Nanobody substitutions against a PemK/MazF family toxin

The target was a type II toxin-antitoxin system PemK/MazF family toxin from an unclassified Methanohalophilus, possibly one domain of it.

Target sequence: MRRDVILCQITSRKPADNCAVYVSDSDLSEGSLRQGSWVRVNKIFTMESSNVLKIIGNVHLYKQKEIQNKLLKLFL

Starting nanobody, numbered sequentially like the target: QVQLVESGGGSVQAGGSLRLSCAASGVTGYIIIEGWFRQAPGKQREFVAAILVAFGSTYYADSVKGRFTITRDNAKNTMYLQMDSLKPEDTAVYYCNALIFRRGGTAYNYWGQGTQVTVSS

Co-folded model of the target and the binder:
């Protein structure tokens, strides 16, 4: 049974819209991030999980909640 | 076609409980967020509760925190709202809503037709 994953675009430049959350290396609970990056919660795409090449880390719970709250605002 | 069908509405006395269901069918993409809104006569529609489907995180309006619980059965594409300690102020038409990402790049909100909840004192 295949599983799709839902992903957000990440970019190193601050987007002009108010739909992005900044993530730095210090926000990771596992792994490392070479430079601070912006998670764009309004730029959603999907892929089959078998096409994910690498997981480079995990974000801390406080940053996960920040991302989730920003995503929730698309609904409200 | 995406269809959201609410059920479980009805009349109860204050202090009572109801359980609403929202069954989703015809979904060809991914449900990102699912939730409940309500509208009393003469009032604007208001947010009640939501679940971020991928995370399982839940969110509630202040007026219902501690009394209402949103859950989801992902295998059945069905969302529930357990409403306890109901008050006359909870009287409204309750709508389910889903933010669904469609392949090809856009997310849309889809609405059910609503189910009436009436709470008498």
């Amino acid at each position: 049974m295949r599983r799709d994953v839902i992903l957000c675009q990440i970019t190193s430049r601050k987007p002009a819209d108010n739909c992005a959350v900044y993530v730095s290396d210090s926000d990771l609970s596992e792994g490392s991030l070479r430079q601070g990056s912006w998670v764009r919660v309004n730029k959603i795409f999907t892929m089959e999980s078998s096409n994910v090449l690498k997981i480079i880390g995990n974000v801390h719970l406080y940053k996960q909640k920040e991302i989730q709250n920003k995503l929730l605002k698309l609904f409200l | 076609q995406v269809q959201l069908v609410e059920s479980g509405g009805g009349s109860v006395q204050a202090g009572g409980s109801l359980r609403l269901s929202c069954a989703a069918s015809g979904v060809t993409g991914y449900i990102i967020i699912e939730g409940w809104f309500r509208q009393a006569p003469g009032k604007q529609r208001e947010f009640v509760a939501a679940i971020l489907v991928a995370f399982g995180s839940t969110y509630y309006a202040d007026s219902v925190k501690g009394r209402f619980t949103i859950t989801r059965d992902n295998a059945k594409n069905t969302m529930y709202l357990q409403m306890d300690s109901l008050k006359p102020e909870d009287t409204a038409v309750y709508y389910c809503n889903a933010l669904i990402f469609r392949r090809g790049g856009t997310a849309y909100n889809y609405w059910g037709q609503g189910t009436q909840v009436t709470v008498s004192s």

All structures and outcomes here come from computed predictions of the interface, and no affinity was measured.

The first variant combined Tyr30→Ile in CDR1 with Asn109→His in CDR3. Tyr30 had hydrogen-bonded to target Asp4 and lain against Ile6 and Thr46, while Asn109 had grazed target Phe75. This binder was predicted to be stronger than the start and became the running best. Ile30 exchanged target Asp4 for Phe45, and His109 and binder Leu99 settled against target Phe75 and Leu74, respectively. Better nonpolar packing may have outweighed the lost hydrogen bond, although neither substitution was isolated.

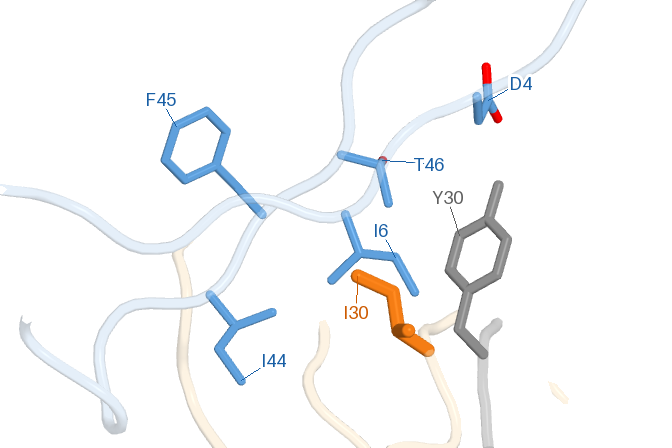
Tyr30→Ile near target Asp4, Ile6, Phe45 and Thr46, with the old side chain gray, the new one orange and target residues blue. Dashes in these pictures mark polar contacts in a single prediction; only those that persist from model to model count as bonds in the text.

Ser57→Thr altered a CDR2 residue that hydrogen-bonded to target Gln68. In prediction it matched the running best and was not retained. Threonine preserved the hydroxyl and its bond, and the added methyl apparently offered little.

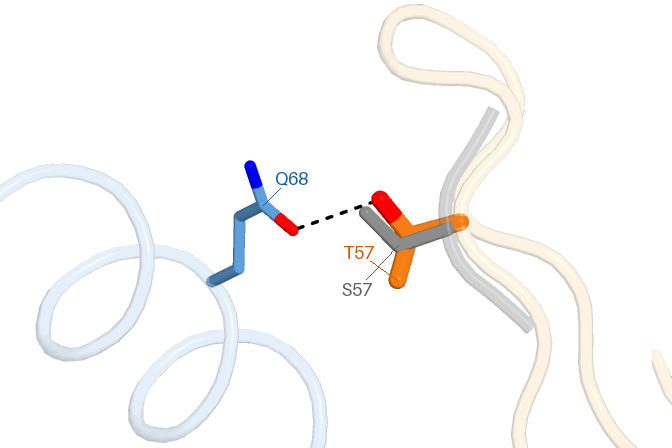
Ser57→Thr beside target Gln68.

Ile32→Gln replaced a CDR1 side chain resting on target Ile44 and Leu71. The model estimated that it diminished binding. Glutamine reached the same residues, but its polar amide probably suited these hydrocarbon neighbors poorly.

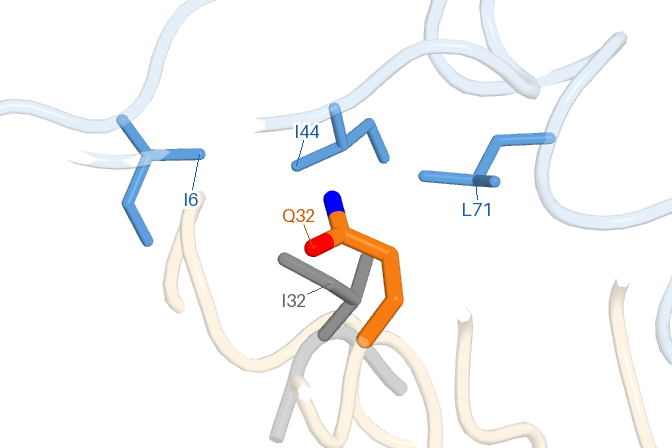
Ile32→Gln among target Ile6, Ile44 and Leu71.

Ala50→Ile in CDR2 and Asn97→Glu in CDR3 changed two residues touching target Phe75. For this pair, binding was expected to fall. Both kept that contact, and Ile50 also reached target Leu72 and Leu76. Crowding at position 50 or a charge beside the aromatic ring could have been responsible.

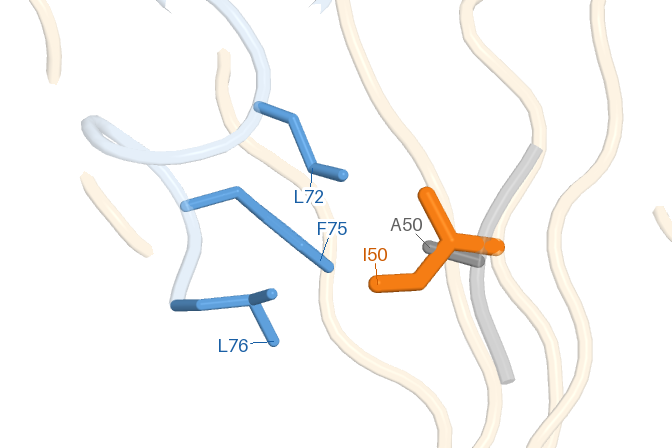
Ala50→Ile with target Leu72, Phe75 and Leu76.

The next variant carried Ala50→Phe, Phe55→Leu and Leu99→Tyr. Ala50 had contacted target Phe75, CDR2 Phe55 had contacted Gln68, and CDR3 Leu99 had contacted Leu74 and Phe75. Given these substitutions, the model expected greatly diminished binding. It could not place the binder reliably, so contacts offered no explanation, though excess bulk at position 50 would fit the preceding result.

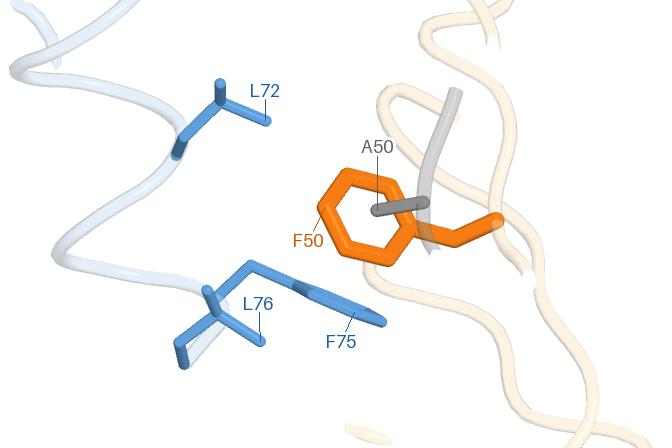
Ala50→Phe with target Leu72, Phe75 and Leu76.

Ile30→Lys, Gly35→Phe and Tyr59→His were tested together. Ile30 had lain against target Ile6, Phe45 and Thr46, and CDR1 Gly35 had skimmed Phe75. In CDR2, Tyr59 had touched target Leu72 and hydrogen-bonded to Asn69. This binder was predicted to be weaker than the running best. Lys30 traded target Phe45 for Asp4, His59 lacked the hydrogen bond, and Phe35 reached target Leu72 and Leu76. Binder Phe37 and Ala50 lost target Phe75, suggesting that the new ring disturbed the packing there.

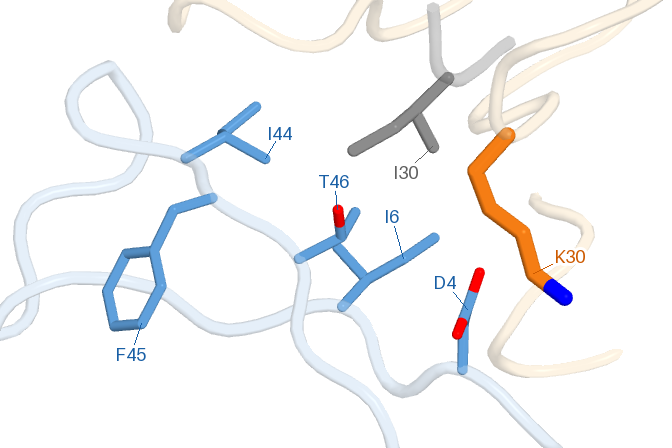
Ile30→Lys near target Asp4, Ile6, Phe45 and Thr46.

Phe55→Leu and Asn97→Ala shortened side chains that met target Gln68 and Phe75, respectively. The pair performed about as well as the running best in the model and was set aside. Both contacts survived, so neither the ring nor the amide appeared essential.

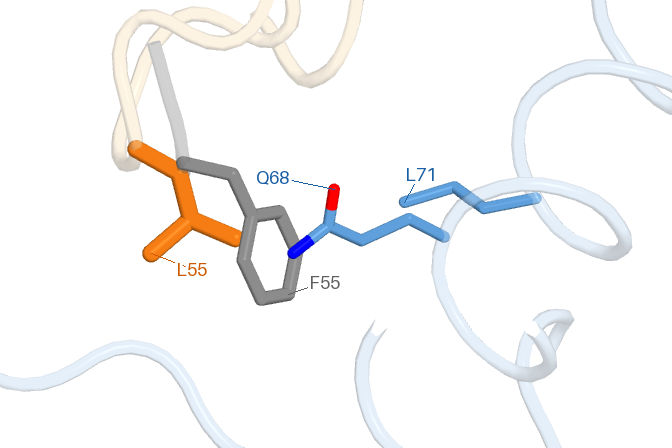
Phe55→Leu near target Gln68 and Leu71.

Arg103→Gly removed a CDR3 side chain that formed a salt bridge with target Asp4 in the starting design but had no persistent contact in the running best. The model estimated essentially no change in binding, and arginine stayed. Glycine made no lasting contact either, consistent with a position that contributed little.

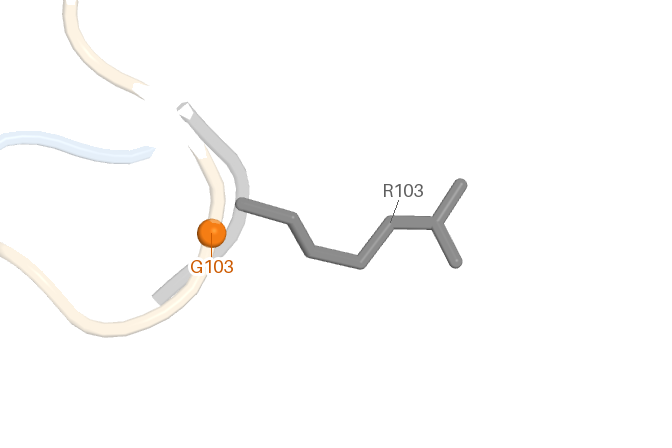
Arg103→Gly, with no target residue close enough to be drawn.

Ile33→Leu moved the branch point of a CDR1 side chain seated on target Leu71 and Phe75. Binding was expected to drop. Leu33 kept both and added target Leu72, which binder Leu52 lost. That loss also occurred in neutral variants, so the contacts did not explain the result, and side-chain shape may have mattered.

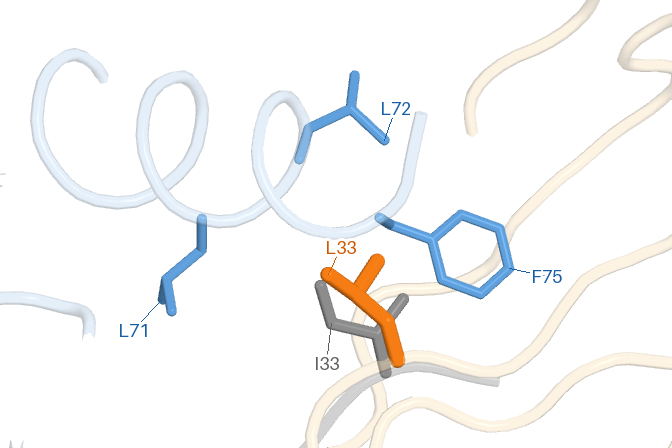
Ile33→Leu against target Leu71, Leu72 and Phe75.

Ile30→Ala was paired with Gly105→Arg in CDR3. Ile30 had covered target Ile6, Phe45 and Thr46, whereas Gly105 had only brushed Asn42 and Ile44. Given this pair, the model expected poorer binding. Ala30 retained only target Ile6, and Arg105 made glancing contact with target Asn42 and Lys43. Reduced packing and the approach of like charges were both plausible causes.

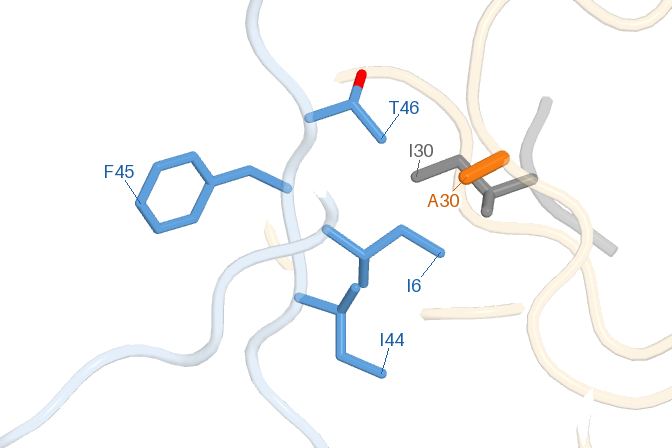
Ile30→Ala near target Ile6, Phe45 and Thr46.

Another variant combined Ile32→Val, Phe101→Ser and His109→Leu. Ile32 had touched target Ile44 and Leu71, CDR3 Phe101 had touched Ile44, and His109 had touched Phe75. This binder was predicted to be weaker than the running best. Ser101 hydrogen-bonded to target Thr46, binder Arg103 regained its salt bridge, and Leu109 kept target Phe75. However, Val32 scarcely reached its neighbors, and binder Leu99 lost target Leu74 and Phe75. The polar gains apparently did not repay the lost nonpolar packing.

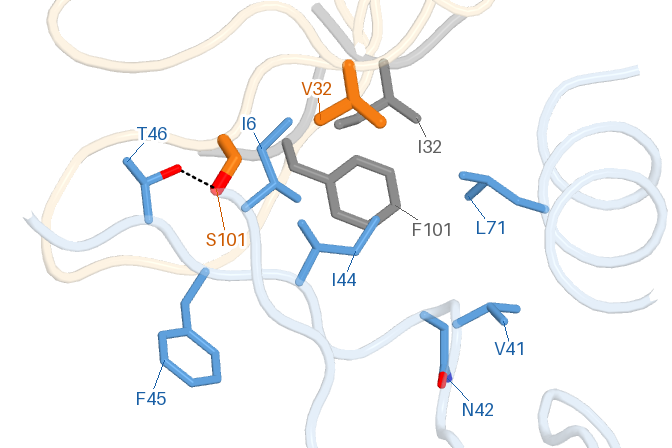
Phe101→Ser and Ile32→Val near target Ile6, Ile44, Thr46 and Leu71.

Leu52→Lys, Phe55→Ile and Leu99→Phe followed. In CDR2, Leu52 had rested on target Gln68 and Leu72, and Phe55 on Gln68, while Leu99 had met Leu74 and Phe75. In prediction the set fell far below the running best. No dependable binding geometry emerged. A charge beside target Leu72 was one possible cause, but the substitutions could not be separated.

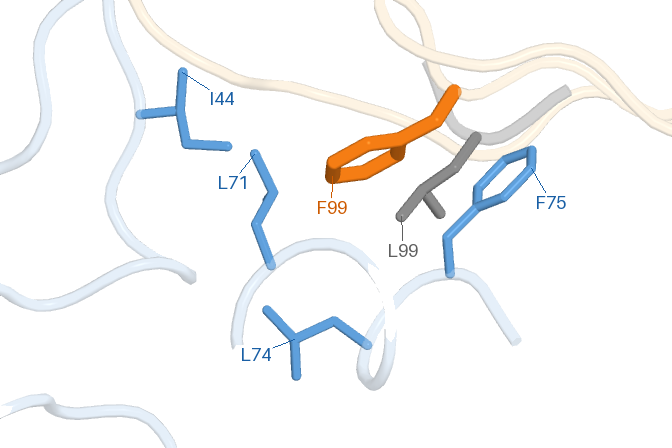
Leu99→Phe near target Ile44, Leu71, Leu74 and Phe75.

Phe55→Tyr and Leu99→Trp enlarged the residue facing target Gln68 and the one facing Leu74 and Phe75. The model estimated that binding was about unchanged, and neither was kept. Both held their contacts, and Trp99 added target Leu71, while binder Ile32, Ala50 and Leu52 lost packing. Gains and losses may have balanced, and bulk at position 99 alone seemed unlikely to explain the earlier large declines.

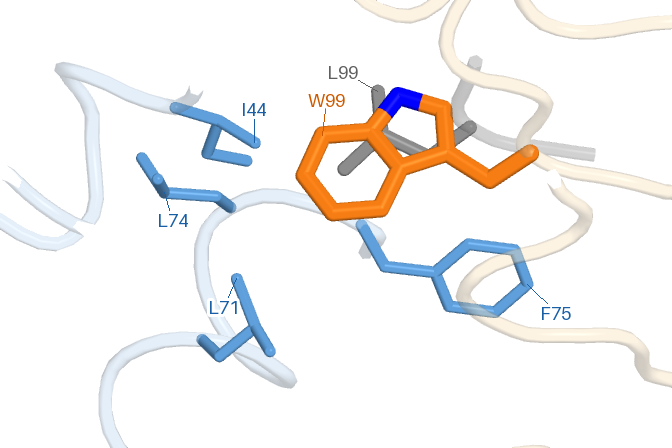
Leu99→Trp near target Ile44, Leu71, Leu74 and Phe75.

Ile33→Trp introduced an indole where isoleucine had contacted target Leu71 and Phe75. Binding was expected to fall sharply. The model found no convincing arrangement of the complex. Together with the leucine result, this suggested a snug space against the target helix.

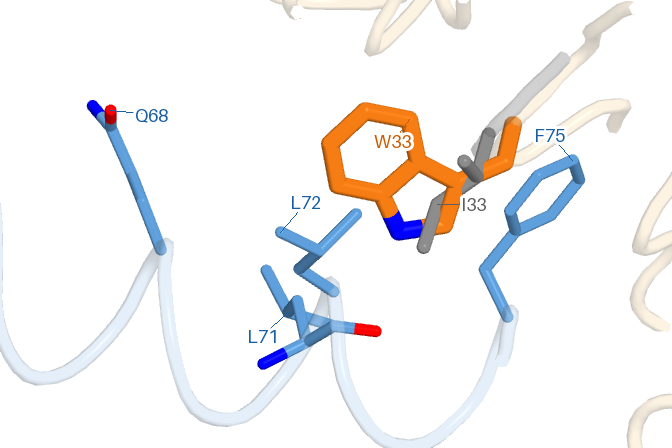
Ile33→Trp near target Gln68, Leu71, Leu72 and Phe75.

Tyr59→Met was combined with Arg103→Gly and Gly104→Trp. Tyr59 had hydrogen-bonded to target Asn69 and touched Leu72, while neither CDR3 residue had engaged the target consistently. Given these substitutions, the model expected improved binding, and the variant became the running best. Met59 gave up the hydrogen bond but stretched across target Leu72, Lys73 and Leu76. Binder Ile33 shifted from target Leu71 to Leu72, and His109 hydrogen-bonded to the backbone of target Phe75. Gly103 and Trp104 made no lasting contact, so methionine's flexible, nonpolar chain was the likeliest contributor, though it was never tested alone.

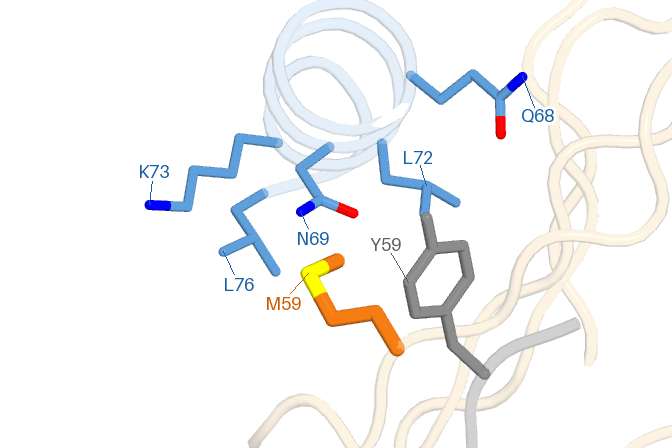
Tyr59→Met near target Asn69, Leu72, Lys73 and Leu76.

Ala107→Leu lengthened a CDR3 residue that had no regular contact with the target. This binder was predicted to be stronger than the running best and replaced it. Leu107 reached target Ile44, probably covering hydrophobic surface that alanine had been too short to reach.

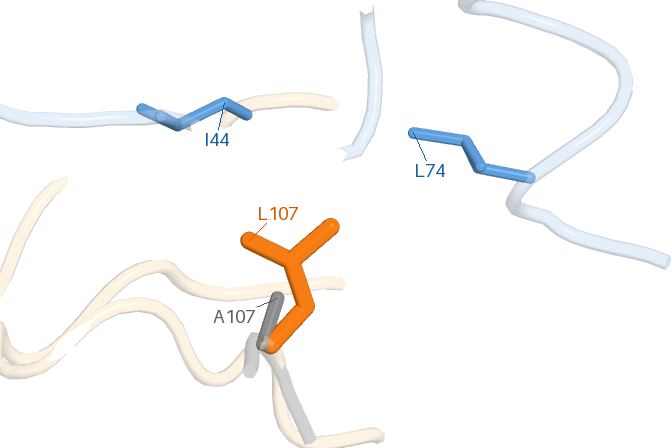
Ala107→Leu near target Ile44 and Leu74.

That variant was the best overall, carrying Tyr30→Ile, Tyr59→Met, Arg103→Gly, Gly104→Trp, Ala107→Leu and Asn109→His. It was predicted to bind far better than the start, with moderate confidence in the modelled interface.

Final nanobody: QVQLVESGGGSVQAGGSLRLSCAASGVTGIIIIEGWFRQAPGKQREFVAAILVAFGSTMYADSVKGRFTITRDNAKNTMYLQMDSLKPEDTAVYYCNALIFRGWGTLYHYWGQGTQVTVSS

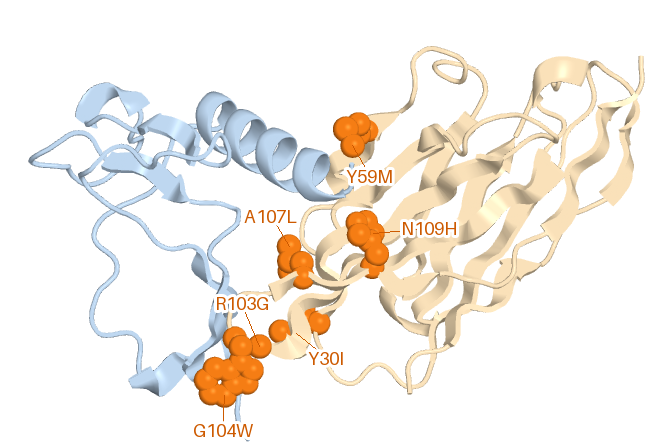
The final complex, with the target pale blue, the binder pale orange and side chains that differ from the start as orange spheres.

Overall, the predictions favored close nonpolar coverage of the target helix around Leu72 and Phe75, the adjoining Leu76, and strand residues Ile6 and Ile44. On the binder, the helix side was served by Ile33, a small Ala50, framework Phe37 and Phe47, aliphatic Leu52 and Leu99, flexible Met59, and His109 with its backbone hydrogen bond. The strand side favored hydrophobic Ile30, Phe101 and Leu107, with isoleucine retained at 32. A hydroxyl at 57 maintained the bond to target Gln68, and positions 55, 97 and 103 tolerated some change. The predictions disfavored reshaping Ile33 or making position 32 polar. Less certainly, because these substitutions came in combinations, they also argued against bulk at 35 or 50, charges beside the hydrophobic patch, and trading nonpolar packing for polar bonds.